# Designing a nanobody against a STAS/SEC14 domain-containing protein

The target is a STAS/SEC14 domain-containing protein from Cytophagales.

Target sequence: MTHYPKECLKDVKVYFEIEAAADNDWITVHWQGFQKIERSKAGMLKELEVIKATGRTKVLNYNTAIKGPYPVGIDKWIAEEWLPKAASLGLKHAATIVSSNIFASLSAEQTEMAFDGGITYKNFEDEGAAIRWLSSV

Starting nanobody, numbered sequentially along its chain: QVQLQESGGGLVQAGGSLRLSCAASGSVTGIQVGGWYRQAPGKQREFVAISYLFMIKYAGSVKGRFTISRDNAKNTVYLQMNSLEPEDTAVYYCNVVIDNLQYWGQGTQVTVSA

Co-folded model of the target and the binder:
């Protein structure tokens, strides 16, 4: 399995970290701190680069260290720009670990979603559950 | 402290439209999750709509008629309600997550007359 060494993006502090380790078949992403539109886009574009470079079809996101809101307009950009591109590059499964209060606010229909292009996205509060799911698909 | 101010409710004829707003104020770093629930007289509170990142979901009874959105600069969640029916009559509550803490609004009445 092609790996990708740990890479961080920062301005004052690290806000994004990505790696495709040799001991698994997914891309691991850690998001940290307050996210601006530019930071969020830069990290997500880096995800696309790593998907393309490794050919991996799975992503594990850690969102528990994010502070504040998601940036204005990022949700629309993800849905209309990022997801179609990620699908065209072969992404099939994305797991996201969120805080317990975010997870508790989601309905059952929002814990797993399927998108055009064949991407299945699933939210978890438990890291072990996220890893078990990604290992099973 | 975080405070929620809901507005936009009221009386409207069937087929009409309303836009609900839920503005967060105080020590607000921003809304991570925005959602709407409603409770009709004598019924349990039910899910209406929720927005988290690109994940937007609606209750089946409102899908296609209601649209949830938000404006992060104003720390506000909206619910655009079109093609209203008498069955939509309820107290509508916003529910938000800010800094990983959940908050509920006090509710705003929506009444749809035949």
């Amino acid at each position: 399995m092609t790996h990708y060494p740990k890479e961080c993006l920062k301005d004052v502090k690290v806000y994004f970290e990505i790696e495709a380790a040799a001991d698994n078949d997914w891309i691991t992403v850690h998001w940290q701190g307050f996210q601006k539109i530019e930071r969020s886009k830069a990290g997500m574009l880096k995800e696309l680069e790593v998907i393309k470079a490794t050919g991996r079809t799975k992503v594990l996101n850690y969102n528990t260290a994010i502070k504040g809101p998601y940036p204005v307009g990022i949700d629309k950009w993800i849905a209309e720009e990022w997801l179609p591109k990620a699908a065209s590059l072969g992404l099939k499964h994305a797991a996201t670990i969120v805080s317990s209060n975010i997870f508790a606010s989601l309905s059952a229909e929002q814990t797993e979603m399927a998108f055009d292009g064949g991407i299945t996205y699933k939210n978890f509060e438990d890291e072990g559950a996220a890893i078990r799911w990604l290992s099973s698909v | 402290q975080v405070q929620l101010q809901e507005s936009g409710g009221g009386l409207v004829q069937a087929g009409g439209s309303l836009r609900l707003s839920c503005a967060a104020s105080g020590s607000v770093t921003g809304i991570q999750v925005g959602g709407w629930y409603r409770q009709a007289p004598g019924k349990q509170r039910e899910f209406v709509a929720i927005s988290y990142l690109f994940m937007i979901k609606y209750a089946g009874s409102v899908k296609g008629r209601f649209t949830i959105s938000r404006d992060n600069a104003k720390n506000t969640v909206y619910l655009q309600m079109n093609s209203l029916e008498p069955e939509d009559t309820a107290v509508y509550y916003c529910n938000v997550v800010i800094d990983n803490l959940q908050y509920w609004g006090q509710g705003t009445q929506v009444t749809v007359s035949a």

Every structure and binding change described here is a computer prediction rather than a measurement.

## Round 1

If the G30L, I50F, V97I variant were made, would it lose grip on the target?

Prediction: Yes, its grip would loosen sharply. In the starting nanobody, G30 in CDR1 grazes target G68 and P69, I50 in CDR2 rests against target L106 and Q110, and V97 in CDR3 meets target I102. The variant cannot be placed reliably. Each substitution adds bulk, so crowding is plausible, but none can be singled out.

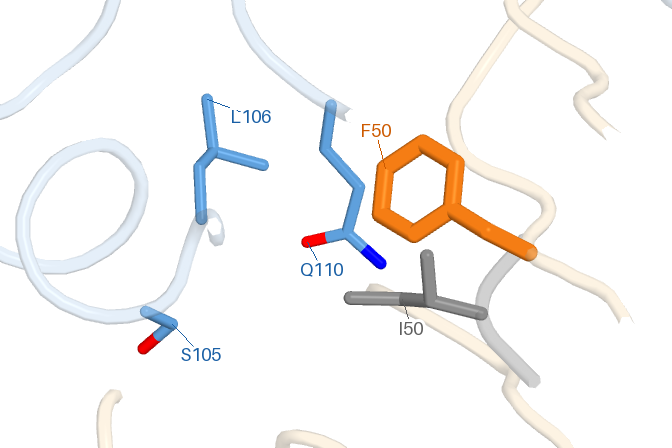
I50F near target S105, L106 and Q110, with the old side chain gray, the new one orange and target residues blue. Here and below, any dashes link polar atoms that lie close in one sampled model; the text goes by what most predictions agree on, which may be fewer bonds.

## Round 2

What do Y52W, D99L and L101V do to affinity?

Prediction: They lower it. Binder Y52 in CDR2 hydrogen-bonds to target Y70 and nestles against Y70, V98, I102 and L106. In CDR3, D99 has no lasting contact and L101 only brushes target N101. No dependable pose emerges. Y52W disturbs the most contacts, making it a suspect, though this round does not isolate it.

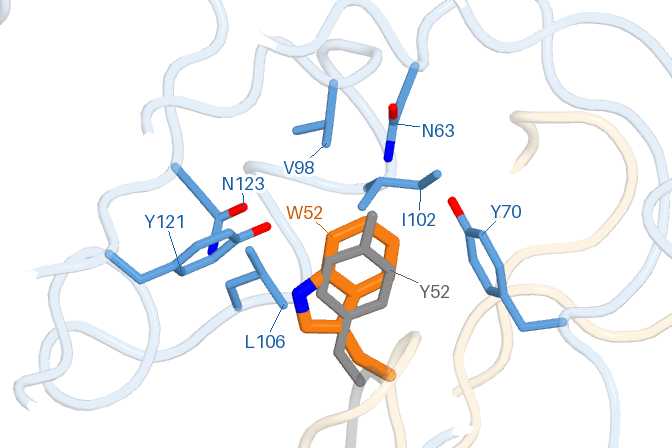
Y52W among target Y70, V98, I102 and L106.

## Round 3

Is V97G tolerated without loss of affinity?

Prediction: No, affinity is lost. Glycine removes the side chain that meets target I102, and the binding position becomes uncertain. Losing that hydrophobic contact, or making CDR3 more flexible, could be responsible.

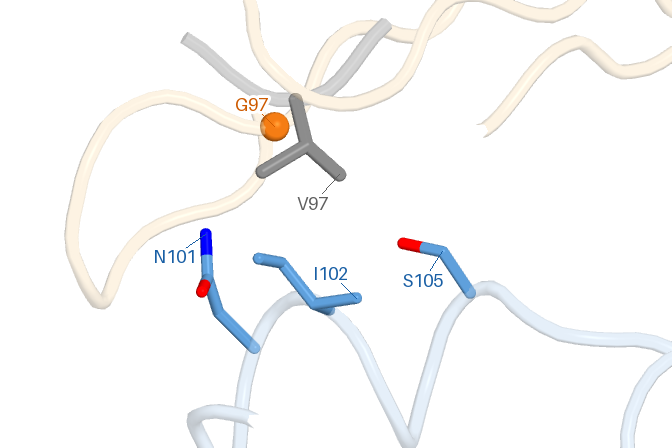
V97G beside target N101, I102 and S105.

## Round 4

How does Y52L change affinity?

Prediction: It probably lowers it, and the variant finds no convincing pose. Leucine is hydrophobic but lacks both the flat ring and the hydroxyl of tyrosine. Hydrophobicity alone seems insufficient among target Y70, V98, I102 and L106.

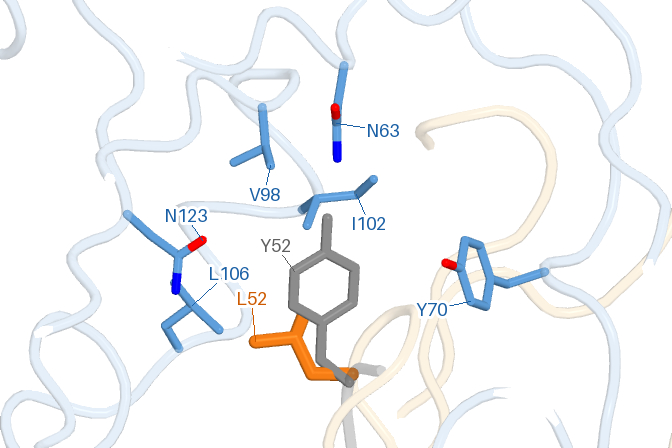
Y52L among target Y70, V98, I102 and L106.

## Round 5

If the nanobody acquires L53F, which way would binding move?

Prediction: Upward, most likely. L53 in CDR2 contacts target Y70, while F53 keeps that contact and reaches the helix residues I74 and I78. The larger ring appears to cover this hydrophobic patch more fully. Binder Y37 also gains a hydrogen bond to the backbone of target S105. The L53F variant becomes the working design.

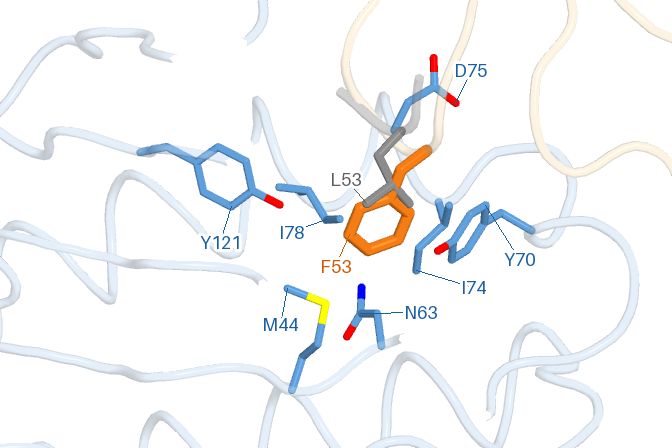
L53F beside target Y70, I74 and I78.

## Round 6

Do I50V, L101K and Q102R together help, hurt or make no difference?

Prediction: They help binding. In the working design, I50 lies against target S105 and L106. The smaller V50 instead contacts target Q110 and bonds to it through the binder's backbone. In CDR3, K101 skims target N101 as leucine did, while R102 turns a faint contact with target S105 into packing and a hydrogen bond.

Elsewhere, binder V33 picks up target S105, framework F47 meets target S107, and the backbone of binder M55 bonds to target Q110. The gain belongs to the set, and all three substitutions are carried forward.

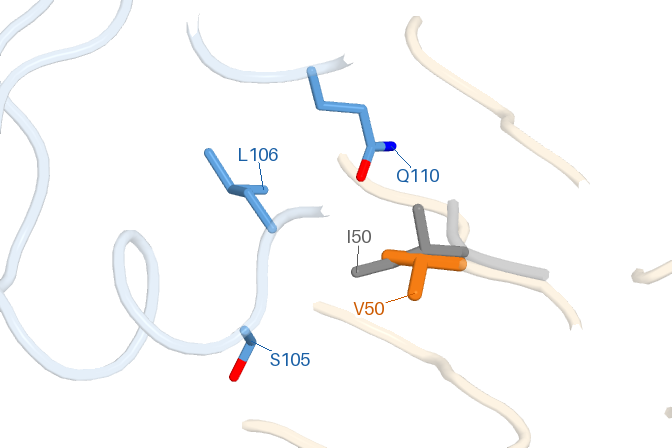
I50V near target S105, L106 and Q110.

## Round 7

If the working design carried Y52W, would it lose grip?

Prediction: Yes, its grip would loosen. Tryptophan still contacts target Y70, V98, I102 and L106 and adds N123, but the hydrogen bond to Y70 disappears. So do the bonds from the backbone of binder V50 to target Q110 and from binder R70 to the backbone of target Y70. The bigger ring may push its neighbors out of position.

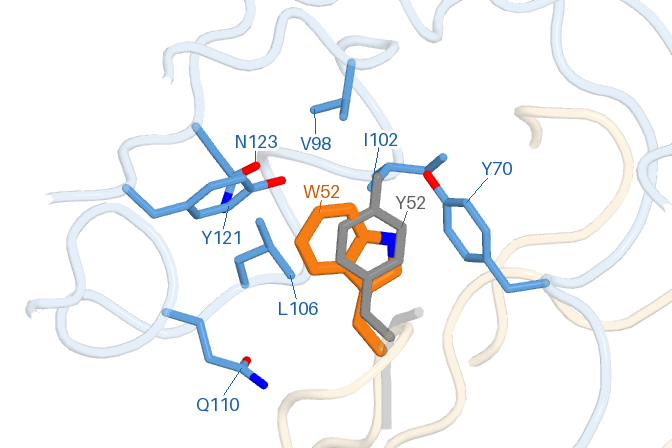
Y52W among target Y70, V98, I102, L106 and N123.

## Round 8

What do I56T and N95D do to affinity?

Prediction: They raise it. I56 in CDR2 lightly touches target D75 and Q110, and T56 grazes only Q110. In CDR3, D95 is as marginal to target S105 as N95 was. Binder R102 even loses its hydrogen bond to S105, so the contacts do not explain the gain. Both substitutions join the working design.

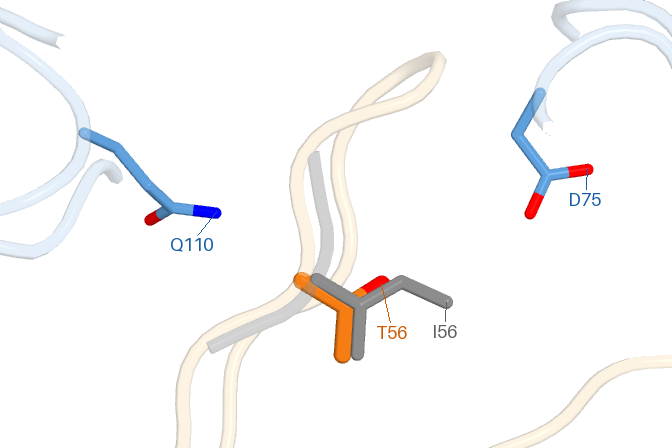
I56T near target D75 and Q110.

## Round 9

Are T29W, I31K and K101R tolerated without loss of affinity?

Prediction: No, the loss is large, and the complex has no trustworthy arrangement. All three positions are peripheral: binder T29 brushes target F34, G68 and P69, I31 brushes target P69, and K101 brushes target N101. A bulky ring or new charge in CDR1 may suit these uncharged loop residues poorly, but the effects cannot be separated.

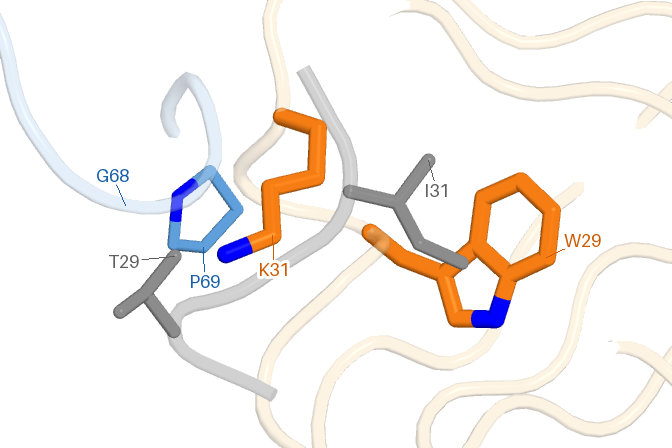
T29W and I31K near target G68 and P69, with the variant laid onto the earlier design's pose.

## Round 10

How does F54Y change affinity?

Prediction: It probably lowers it. F54 in CDR2 sits between target D75 and I78 on a helix and F115 and Y121 on strands. Y54 keeps the others but loses Y121. The added hydroxyl may shift the ring in a largely hydrophobic site that offers it no hydrogen bond in return.

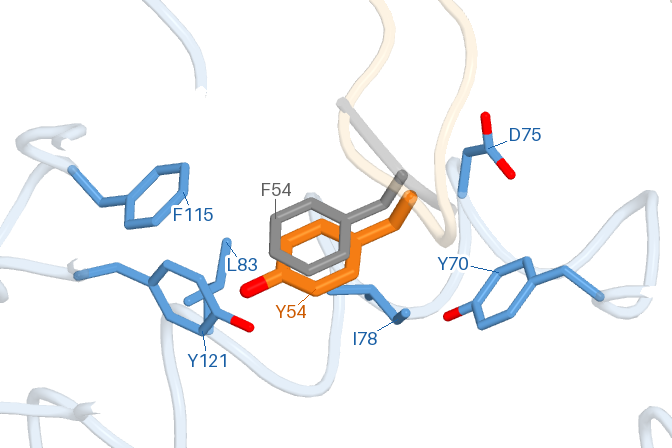
F54Y among target D75, I78, F115 and Y121.

## Round 11

If the working design acquires Y52R, which way would binding move?

Prediction: Steeply downward, most likely. Binder Y52 now lies against target V98, I102 and L106, and with arginine the nanobody has no clear placement. A flexible, charged side chain is presumably costly to bury among these nonpolar residues.

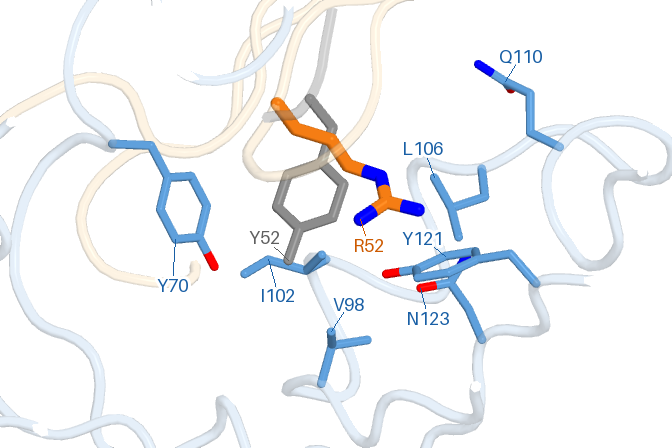
Y52R among target Y70, V98, I102 and L106.

## Round 12

Do G30V and Y52F together help, hurt or make no difference?

Prediction: They hurt binding badly, leaving no credible pose. G30V adds a branched side chain where the binder skims target G68 and P69. Y52F removes the hydroxyl from the ring facing target V98, I102 and L106. Either could matter, although both variants that replace G30 fare very poorly, hinting at a need for glycine's small size or flexibility.

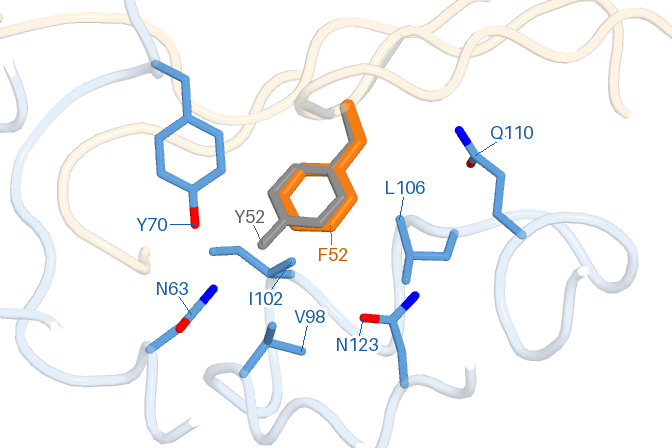
Y52F among target Y70, V98, I102 and L106.

## Round 13

If the working design carried T29S and R102Q, would it lose grip?

Prediction: Yes, its grip would loosen greatly. S29 gives up threonine's slight contact with target F34. Binder R102 contacts target S105 and bonds to the backbone of target A104, whereas the shorter Q102 bonds to S105 instead. Binder V50 also loses its backbone bond to target Q110. Arginine's reach may matter, but T29S could share the blame.

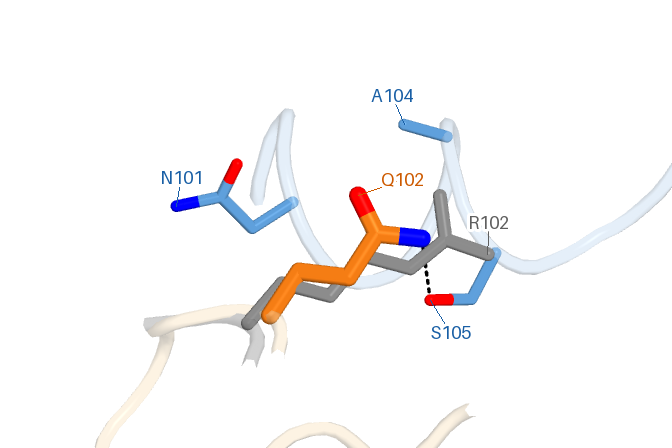
R102Q near target N101, A104 and S105.

## Round 14

What does F54M do to affinity?

Prediction: It lowers it. Methionine keeps target I78 and F115 but lets go of D75 and Y121. The backbone bonds from binder V50 and M55 to target Q110 vanish, as does the contact between binder F47 and target S107. Together with F54Y, this suggests that a rigid, nonpolar ring here helps seat CDR2.

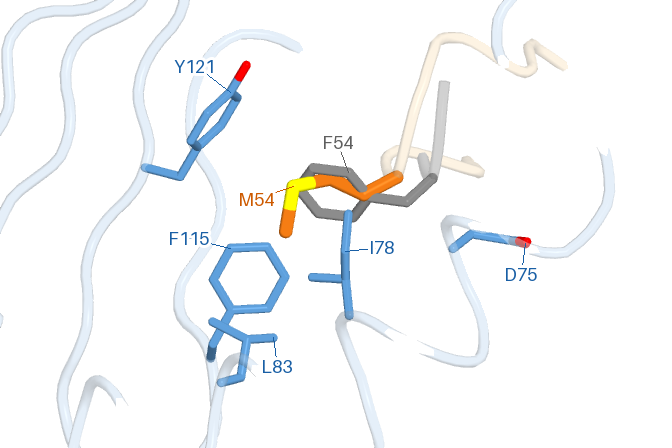
F54M among target D75, I78, F115 and Y121.

## Round 15

Are T29I, Y52F and F53N tolerated without loss of affinity?

Prediction: No, affinity is lost. I29 settles against target G68, F52 trades target V98 for Y70 while keeping I102 and L106, and binder R70 gains target V72. The small, polar N53 retains target Y70 but loses I74 and I78. Uncovering that patch is a plausible cause, consistent with round 5, though it is not isolated here.

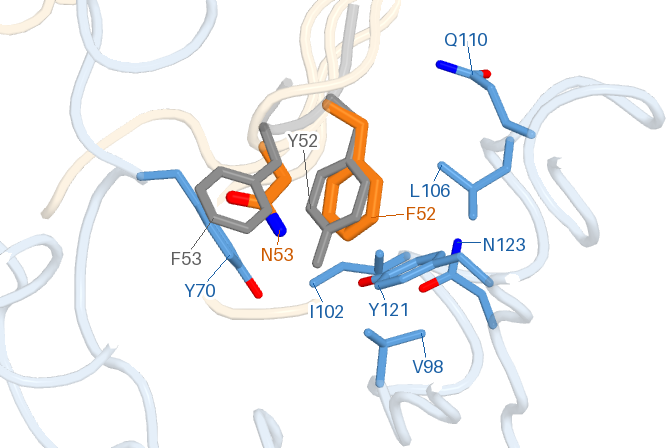
Y52F and F53N near target Y70, V98, I102 and L106.

## Round 16

How does V33Y change affinity?

Prediction: It probably lowers it a great deal. V33 in CDR1 fits against target I102 and S105. Tyrosine bonds to the S105 backbone but loses I102. Binder R102 switches its bond from target A104 to S105, and binder V50 loses its backbone bond to target Q110. The ring seems too large to sit snugly against this helix.

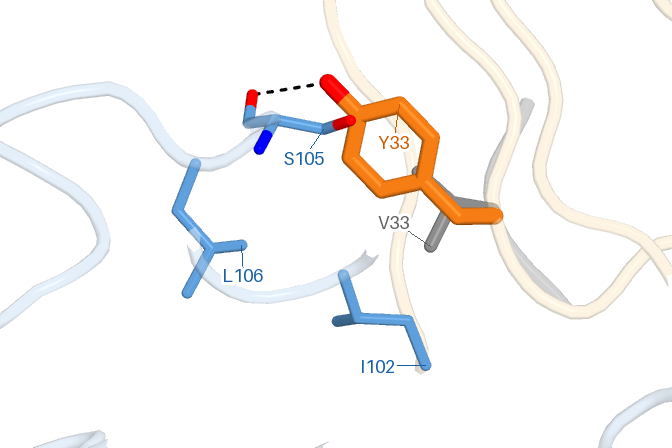
V33Y beside target I102, S105 and L106.

## Round 17

If the working design acquires M55T, which way would binding move?

Prediction: Upward, most likely. M55 in CDR2 contacts target M113 and Y121 and bonds to target Q110 through its backbone. Threonine gives up Y121, keeps M113 and the backbone bond, and adds a side-chain hydrogen bond to Q110. That polar pairing appears to outweigh the lost packing, and M55T is kept.

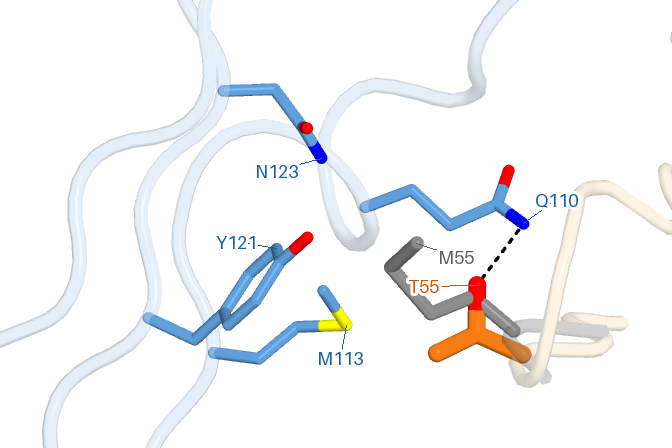
M55T near target Q110, M113 and Y121.

## The final design

The best design carries I50V, L53F, M55T, I56T, N95D, L101K and Q102R. It is predicted to bind far better than the starting nanobody, with a confidently modelled interface.

Final sequence: QVQLQESGGGLVQAGGSLRLSCAASGSVTGIQVGGWYRQAPGKQREFVAVSYFFTTKYAGSVKGRFTISRDNAKNTVYLQMNSLEPEDTAVYYCDVVIDNKRYWGQGTQVTVSA

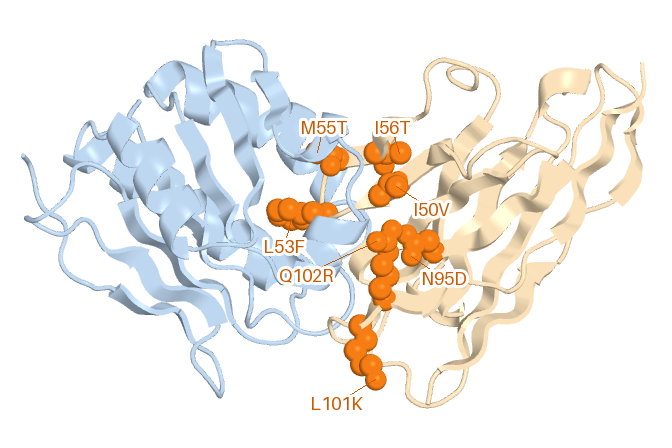
The final complex, with the target pale blue, the binder pale orange and side chains that differ from the start as orange spheres.

## What this target wants from a binder

The predictions favor an aromatic center in CDR2. Binder Y52 fits target V98, I102 and L106 and, in the final design, hydrogen-bonds to target Y70. Binder F53 covers target Y70, I74 and I78, while F54 spans target D75, I78, F115 and Y121. Around target Q110, they favor a small hydroxyl-bearing residue at binder position 55, accompanied by V50 and by K57, which also meets target E109 and M113.

Compact hydrophobic side chains at binder positions 33 and 97 suit target I102. Polar contacts complete the modelled interface: binder N100 with target S99 and N101, R102 with the target A104 backbone, and framework R70 and N72 with the target Y70 backbone.

The predictions argue against replacing binder Y52 or F54, putting a large ring at 33, or removing the side chain at 97. Changing binder positions 29 to 31, making 53 small and polar, or shortening R102 also looks risky, though that evidence comes only from combined substitutions.